Designing a minibinder for a putative nickel-responsive regulator

The site on this target, a putative nickel-responsive regulator, is a face of beta strands where valines and leucines lie among threonines, histidines and an arginine. The chemical problem is to cover the nonpolar side chains without stranding their polar neighbours away from water or a hydrogen-bond partner. All structures and binding outcomes here are computational estimates, and none has been measured.

Target sequence: MSDLARFGISIDDRLLKRFDELIAEKGYGNRSEAIRDLIRNALVEEQWARGEEETVGTVTLVYNHHTRDLADKLTEHQHSHHDAIVSALHVHLDAHNCLEVVVVRGPAREVKRLADELIGTKGVIHGKLVTTTTGAGLP

Starting binder, 66 residues: SKLTKKELLFIAKELQNVFDIIKDPEQKEKAKKKIYKILKQIKDNPEDDIQADKDAKRIKKYLDKQ

Backbone model:
């Protein structure tokens, strides 16, 4: 088990009474549970605002393979330490079009930025980012 | 760093969605082989995640019927 910290606060009695009523209404068993959730929620909000949450996503792209723009961008990103890009699947849909599934991992802002770059590449007909999150880095 | 079993499973599920829409038999087999490779990575991963192992086996059984 992790070590626990203990602390006290000075707070207006009327404010505390209203807090106690609120957390009871929300179903908390004690102040410690409620405060822990408030602290965790504030940290999660900061992570999302900064785009720092680690995520894994797939970018599914349908594109005209007669242009080299997407292929060149994928090759460029595979050399980058910041973009854990791996082509997970490449298939030919018809004479002109390919489907590509690219796995991307990193901070949420980087994953979104990369997906937007790939989807916005010349020749891409359709693109979609799907992400998952693990809540990494929080107790 | 290495992908977790849950992250690998997420990728496998997304590839299965693509596999289901591929019509050309050669390209469909290519997709199936890629999914099997990921399922092997889940099996070989020493992480203890019973639910991910069960889901990976379920996907393998589905692909074996295709």
């Amino acid at each position: 088990m992790s070590d626990l910290a203990r602390f006290g606060i000075s707070i207006d009695d009327r404010l505390l009474k209203r807090f106690d009523e609120l957390i009871a209404e929300k179903g908390y068993g004690n102040r410690s549970e409620a405060i822990r959730d408030l602290i965790r929620n504030a940290l999660v909000e900061e992570q999302w605002a900064r785009g720092e949450e680690e995520t894994v996503g797939t970018v599914t792209l349908v594109y005209n393979h007669h242009t080299r723009d997407l292929a060149d961008k994928l090759t460029e990103h595979q050399h980058s330490h910041h973009d854990a890009i791996v082509s997970a699947l490449h298939v030919h849909l018809d004479a002109h079009n390919c489907l590509e599934v690219v796995v991307v991992r990193g901070p949420a802002r980087e994953v979104k930025r990369l997906a937007d770059e790939l989807i916005g590449t010349k020749g891409v007909i359709h693109g979609k980012l799907v992400t998952t999150t693990t809540g990494a880095g929080l107790p | 760093s290495k992908l977790t079993k849950k992250e690998l499973l997420f990728i496998a599920k997304e590839l299965q969605n693509v596999f289901d829409i591929i019509k050309d038999p050669e390209q469909k087999e290519k997709a199936k082989k890629k999914i099997y490779k990921i399922l092997k990575q889940i099996k070989d991963n020493p992480e203890d995640d019973i639910q991910a192992d069960k889901d990976a086996k379920r996907i393998k059984k589905y692909l074996d019927k295709q």

The binder starts with its first two helices against the strands. Each round edits the template, meaning the best design so far, and is judged against it. Residues belong to the binder unless marked as the target's.

1. What does p.Phe10Met + p.Ala31Gln do? Result: A large predicted loss. In the template, Phe10 on helix 1 lies across target Val56, Gly57, Thr58, Val130, Thr131 and Thr132, while Ala31 on helix 2 touches target Leu89. The variant cannot be placed reliably. Losing the broad ring or crowding a polar amide against leucine could be responsible.

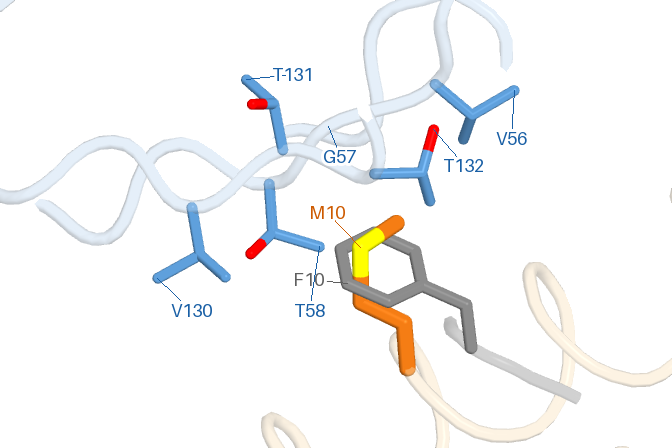
The p.Phe10Met edit, with the old side chain gray, the new one orange and target residues, including Val56, Thr58 and Val130, blue. Each close-up shows one of several predicted models, with close polar atoms joined by dashes; the text goes by what most predictions agree on, which may be fewer bonds.

2. How does p.Ile22Val + p.Lys57Gln fare? Result: It is predicted to improve binding and becomes the template. In the loop after helix 1, Ile22 rests on target Val91, which the shorter valine only grazes. Position 57 on helix 3 has no lasting target contact as either residue. Elsewhere, Lys34 gains packing against target Leu89, so the helices may settle differently, but neither edit can be credited alone.

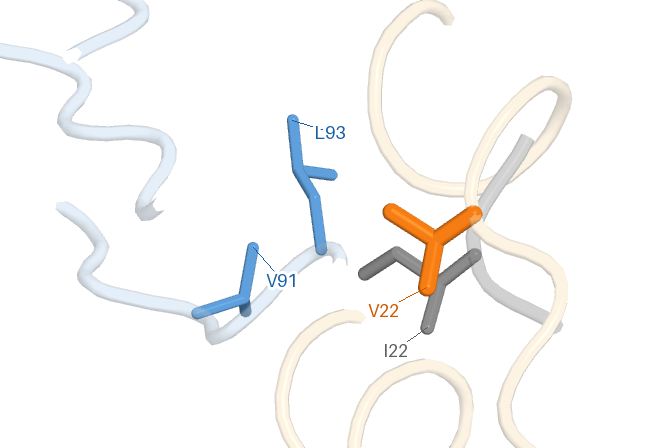
The p.Ile22Val edit beside target Val91 and Leu93.

3. What follows from p.Glu7Leu + p.Ile11Val? Result: Predicted affinity is far lower. On helix 1, Glu7 meets target Val56 and Ile11 meets target Val103, whereas the variant has no dependable bound arrangement. Removing the charge, shortening a nonpolar contact, or both may be the cause.

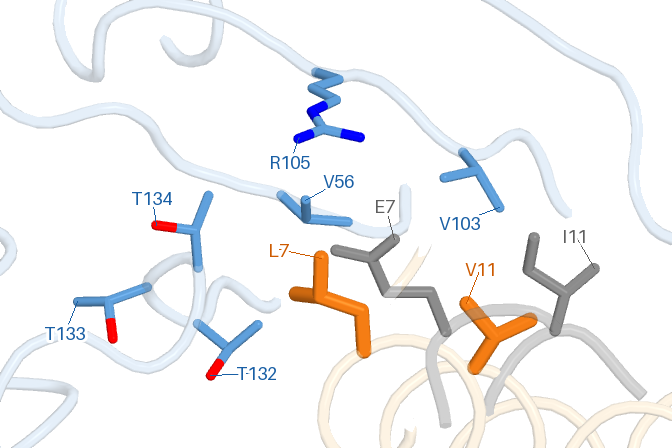
The p.Glu7Leu + p.Ile11Val edits near target Val56, Val103 and Arg105.

4. What is the effect of p.Phe10His + p.Glu14His? Result: The design is much less likely to bind, by the model. His10 hydrogen-bonds to target Thr58 and the backbone of target Val130, but gives up phenylalanine's contacts with target Val56 and Gly57. One turn along, His14 keeps glutamate's packing on target Thr58 and Val130, reaches target Val101 and hydrogen-bonds to target Thr60. Lys34 leaves target Leu89. The new bonds may not repay the lost nonpolar cover and the cost of taking polar rings out of water.

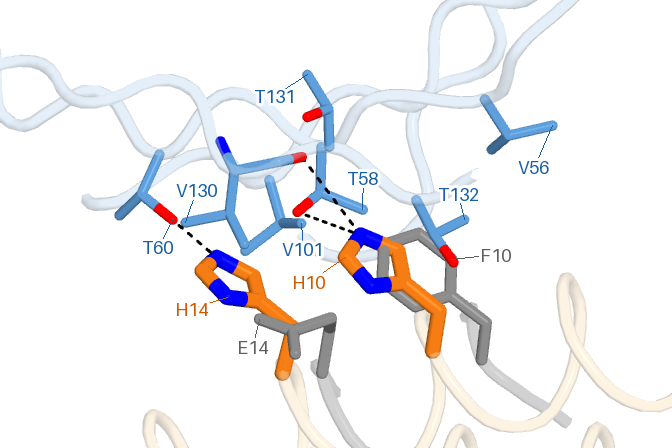
The p.Phe10His + p.Glu14His edits with target Val56, Thr58, Thr60 and Val130.

5. How does p.Asp49Asn compare? Result: Predicted binding is essentially unchanged, and the template stays. Neither the acid nor the amide at this loop position steadily touches the target, which probably explains why the charge matters little.

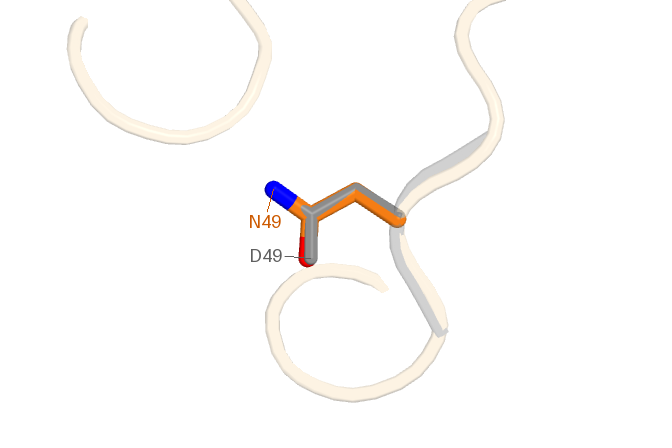
The p.Asp49Asn edit, with no target residue near enough to draw.

6. What happens with p.Lys30Tyr? Result: It is predicted to impair binding. Lys30 on helix 2 donates a hydrogen bond to the backbone of target His90, and tyrosine trades this for contact with target Leu89. A flexible amine seems to suit that backbone better than a ring suits the neighbouring leucine.

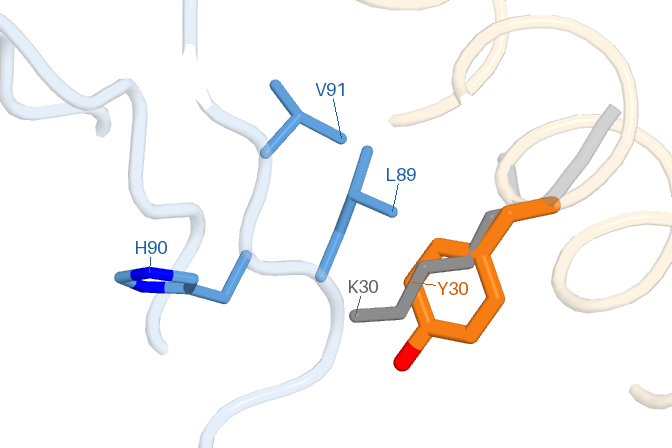
The p.Lys30Tyr edit beside target Leu89, His90 and Val91.

7. What does p.Glu7Gln do? Result: It brings a large predicted loss. Both side chains lie against target Val56. Elsewhere, Ile11 gains contact with that valine, Glu14 hydrogen-bonds to target Thr58 and Lys34 to target Ser87, while Ala31 and Lys34 both leave target Leu89. The contact at position 7 does not explain the loss. Attraction to target Arg105 may matter, although the salt bridge Glu7 makes with it in the starting design is not seen in this template.

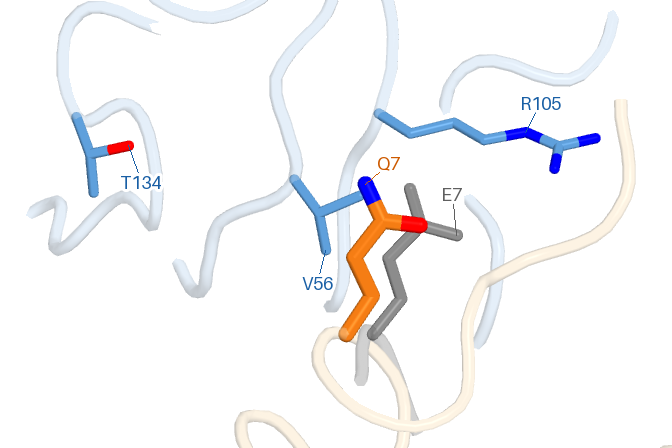
The p.Glu7Gln edit near target Val56, Arg105 and Thr134.

8. What comes of p.Leu15Phe? Result: A predicted gain, and the edit is carried forward. Leu15 on helix 1 touches target Leu89 and Val101, and phenylalanine extends this to target Val103. Ile11 also gains target Val56, Val18 gains target Val91, and Glu14 hydrogen-bonds to target Thr58 while leaving target Val130. The larger, flat ring probably fills this nonpolar patch more completely.

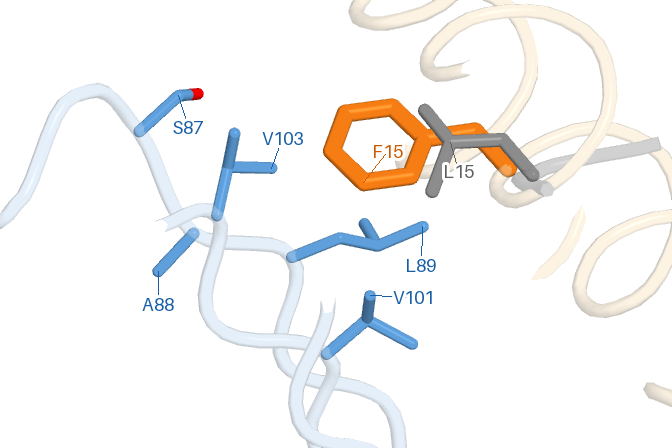
The p.Leu15Phe edit with target Leu89, Val101 and Val103.

9. How does p.Phe10Pro + p.Ile11Met fare? Result: Binding is predicted to be severely impaired. The template has Phe10 spread over the strands and Ile11 on target Val56 and Val103, but the variant finds no convincing placement. Proline removes the ring and a backbone hydrogen-bond donor, possibly distorting helix 1. Methionine's share is unknown.

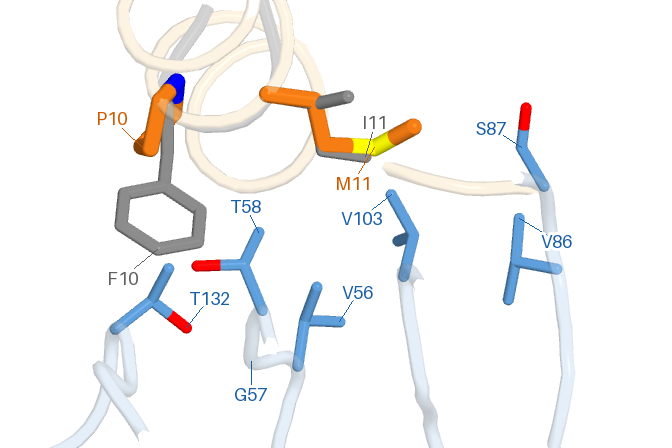
The p.Phe10Pro + p.Ile11Met edits near target Val56, Thr58 and Val103.

10. What follows from p.Ile21Trp + p.Lys34Phe? Result: Predicted affinity is much lower. Ile21, at the end of helix 1, only brushes target Leu93. Lys34 on helix 2 lies on target Leu89 and hydrogen-bonds to the backbone of target Ala88. No trustworthy complex emerges with the aromatic pair, perhaps because of their bulk or the lost bond.

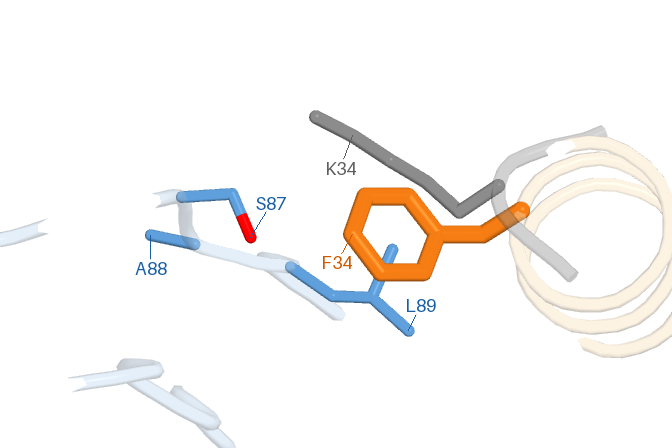
The p.Lys34Phe edit beside target Ser87, Ala88 and Leu89.

11. What is the effect of p.Phe10Leu + p.Ala31Tyr? Result: A large predicted loss, with the binder's position left uncertain. Leucine may cover less of Phe10's patch around target Val56 and Val130, and tyrosine may not fit where Ala31 meets target Leu89. As in round 1, the two positions change together, so their effects cannot be separated.

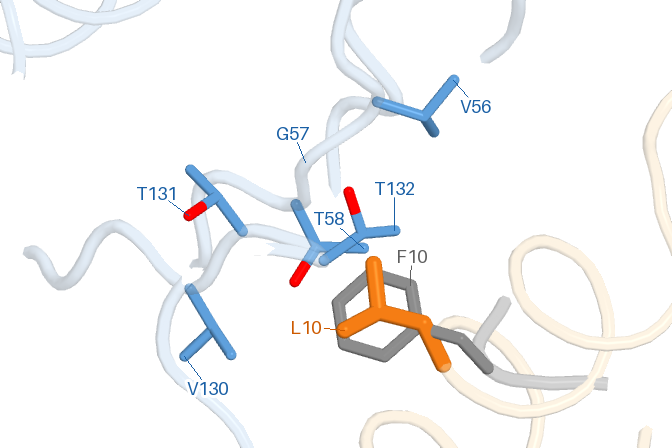
The p.Phe10Leu edit with target Val56, Thr58 and Val130.

12. How does p.Glu7Phe + p.Gln27Leu compare? Result: By the model, it is far less likely to bind. In the template, Glu7 touches target Val56, and Gln27 on helix 2 rests against target Val91 and His92, hydrogen-bonding to the latter's backbone. The variant's contacts cannot be assigned with confidence. Nonpolar replacements supply neither the charge nor the amide, and either loss could matter.

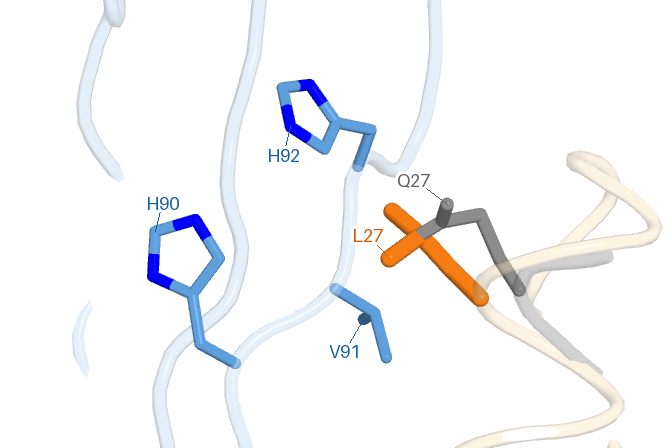
The p.Gln27Leu edit beside target His90, Val91 and His92.

13. What happens with p.Phe15Trp? Result: Predicted affinity falls sharply. Phe15 sits on target Leu89, Val101 and Val103, but the tryptophan variant has no reliable fit. Given round 8, the patch appears to have a size or shape limit, accepting a phenyl ring but not the larger indole.

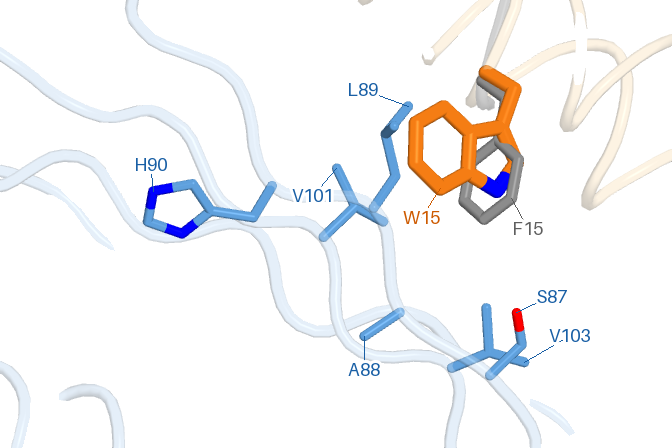
The p.Phe15Trp edit with target Leu89, Val101 and Val103.

14. What does p.Ala31Val + p.Ile38Val do? Result: The pair is predicted to impair binding. Position 31 still touches target Leu89, and position 38, further along helix 2, has no persistent target contact before or after. However, Ile11 loses target Val56 and Val18 loses target Val91. Extra bulk at 31 or altered internal packing at 38 may shift helix 1.

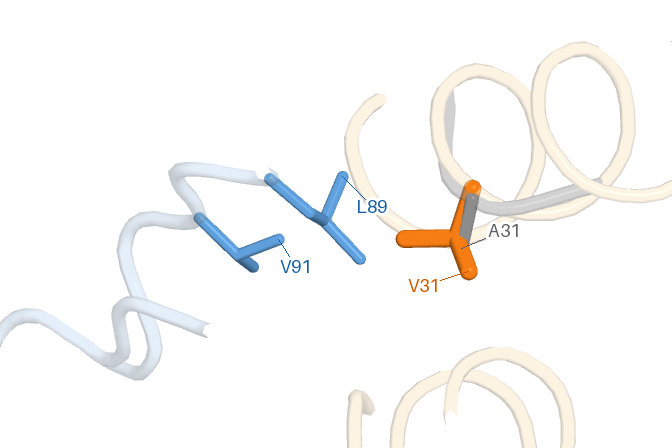
The p.Ala31Val edit near target Leu89 and Val91.

15. What comes of p.Leu3Asp + p.Glu7Met? Result: The predicted loss is large. In the opening loop, Asp3 replaces leucine's packing against target Arg105 with a salt bridge, and Met7 keeps the contact with target Val56. These contacts do not account for the outcome, though exposed salt bridges often contribute little. Every variant so far without Glu7 fares far worse, suggesting that its carboxylate matters.

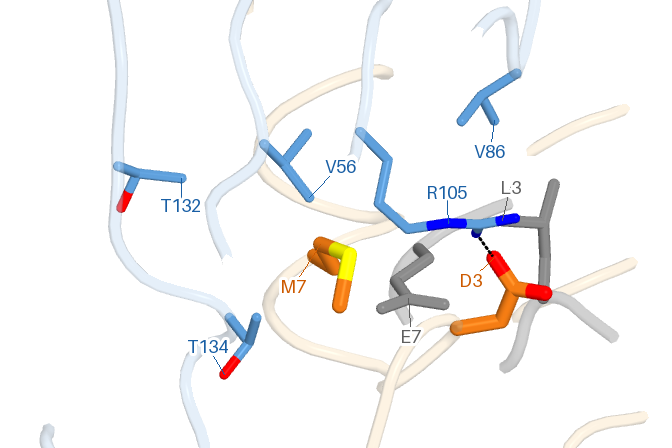
The p.Leu3Asp + p.Glu7Met edits near target Val56 and Arg105.

16. How does p.Phe15Gly + p.Ile21Thr fare? Result: It is predicted to impair binding greatly, and no credible bound structure results. Glycine removes the ring from target Leu89, Val101 and Val103 and tends to loosen helices. That seems a likelier cause than changing Ile21, which only skims target Leu93, but this round does not isolate it.

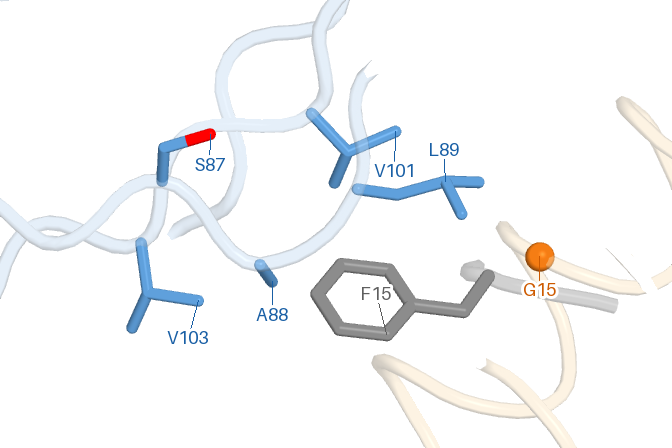
The p.Phe15Gly edit with target Leu89, Val101 and Val103.

17. What follows from p.Glu14Arg + p.Lys34Glu? Result: Predicted affinity is higher, and both edits enter the template. Like glutamate, Arg14 touches and hydrogen-bonds to target Thr58, and it also reaches target Val130. Glu34 stays on target Leu89 but lacks lysine's bond to the backbone of target Ala88. Arginine's long chain and polar tip may suit this mixed surface, though either charge reversal could contribute.

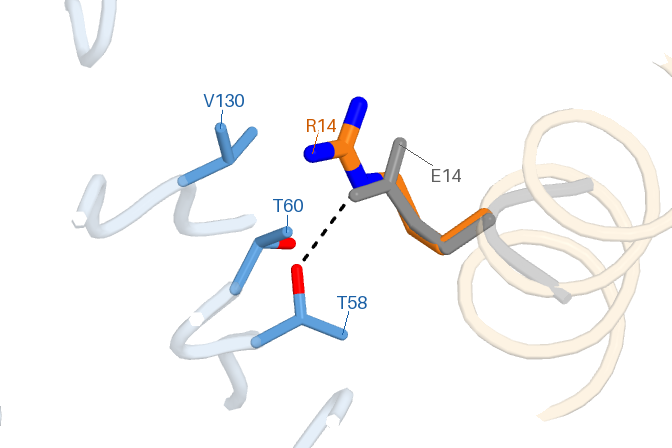
The p.Glu14Arg edit beside target Thr58, Thr60 and Val130.

18. What is the effect of p.Phe15Val + p.Val18Ile? Result: A large predicted loss. Val15 keeps target Leu89 but no longer reaches target Val101 or Val103. Ile18 retains target Leu89 and Leu99 but loses target Val91, as does Val22, and Phe10 leaves target Thr58. Added bulk at 18 apparently cannot replace the ring one turn away.

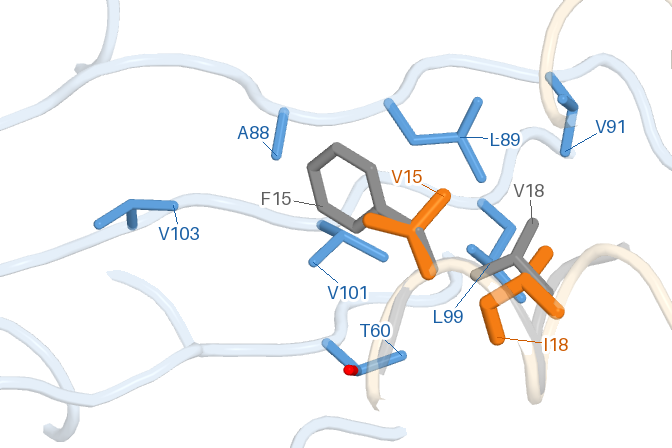
The p.Phe15Val + p.Val18Ile edits with target Leu89, Val91, Leu99, Val101 and Val103.

19. What happens with p.Val18His? Result: The design is far less likely to bind, by the model. Val18 on helix 1 nestles among target Leu89, Val91 and Leu99, whereas the histidine variant cannot be positioned with confidence. A larger, polar ring probably fits poorly among side chains that offer it no hydrogen bond.

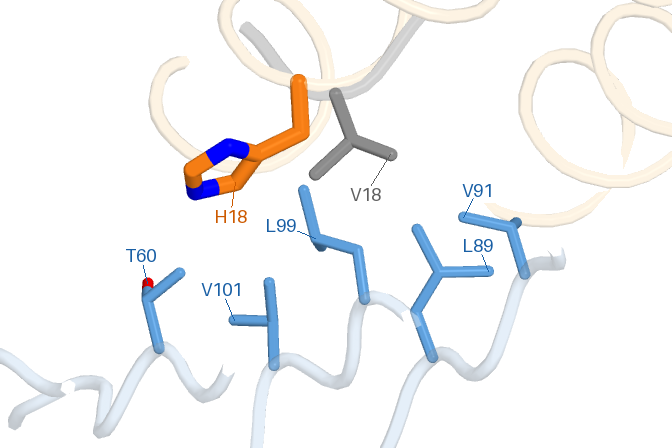
The p.Val18His edit near target Leu89, Val91 and Leu99.

The best design overall carries p.Glu14Arg + p.Leu15Phe + p.Ile22Val + p.Lys34Glu + p.Lys57Gln, from rounds 2, 8 and 17. It shows a large predicted gain over the start, and its interface is modelled with confidence.

Final sequence: SKLTKKELLFIAKRFQNVFDIVKDPEQKEKAKKEIYKILKQIKDNPEDDIQADKDAQRIKKYLDKQ

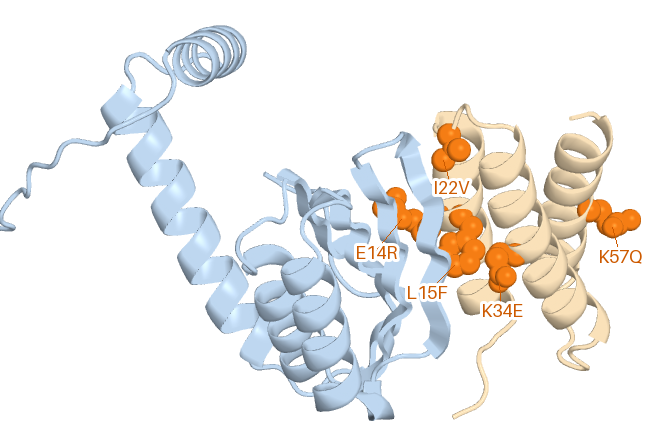
The whole final complex, with the target pale blue, the binder pale orange and side chains that differ from the start as orange spheres.

The predictions favor a closely fitted nonpolar face on helix 1: Phe10 across the patch around target Val56 and Val130, Ile11 on target Val103, Phe15 over target Leu89, Val101 and Val103, and a compact Val18 among target Leu89, Val91 and Leu99. The evidence is clearest at position 15, where phenylalanine outperforms both leucine and tryptophan. Support for Phe10 and Ile11 comes only from paired edits.

Around this core, the predictions favor an acid at position 7 and side chains able to hydrogen-bond to the target's backbone, namely Lys30 and, less certainly, Gln27. Arg14 and Glu34 are favored as a pair, and position 31 seems best left small. They argue against neutralizing Glu7, putting polar rings in the core, shrinking the aromatic residues or adding bulky nonpolar groups at the rim. On this target, an extra hydrogen bond or salt bridge is not enough by itself to signal higher predicted affinity.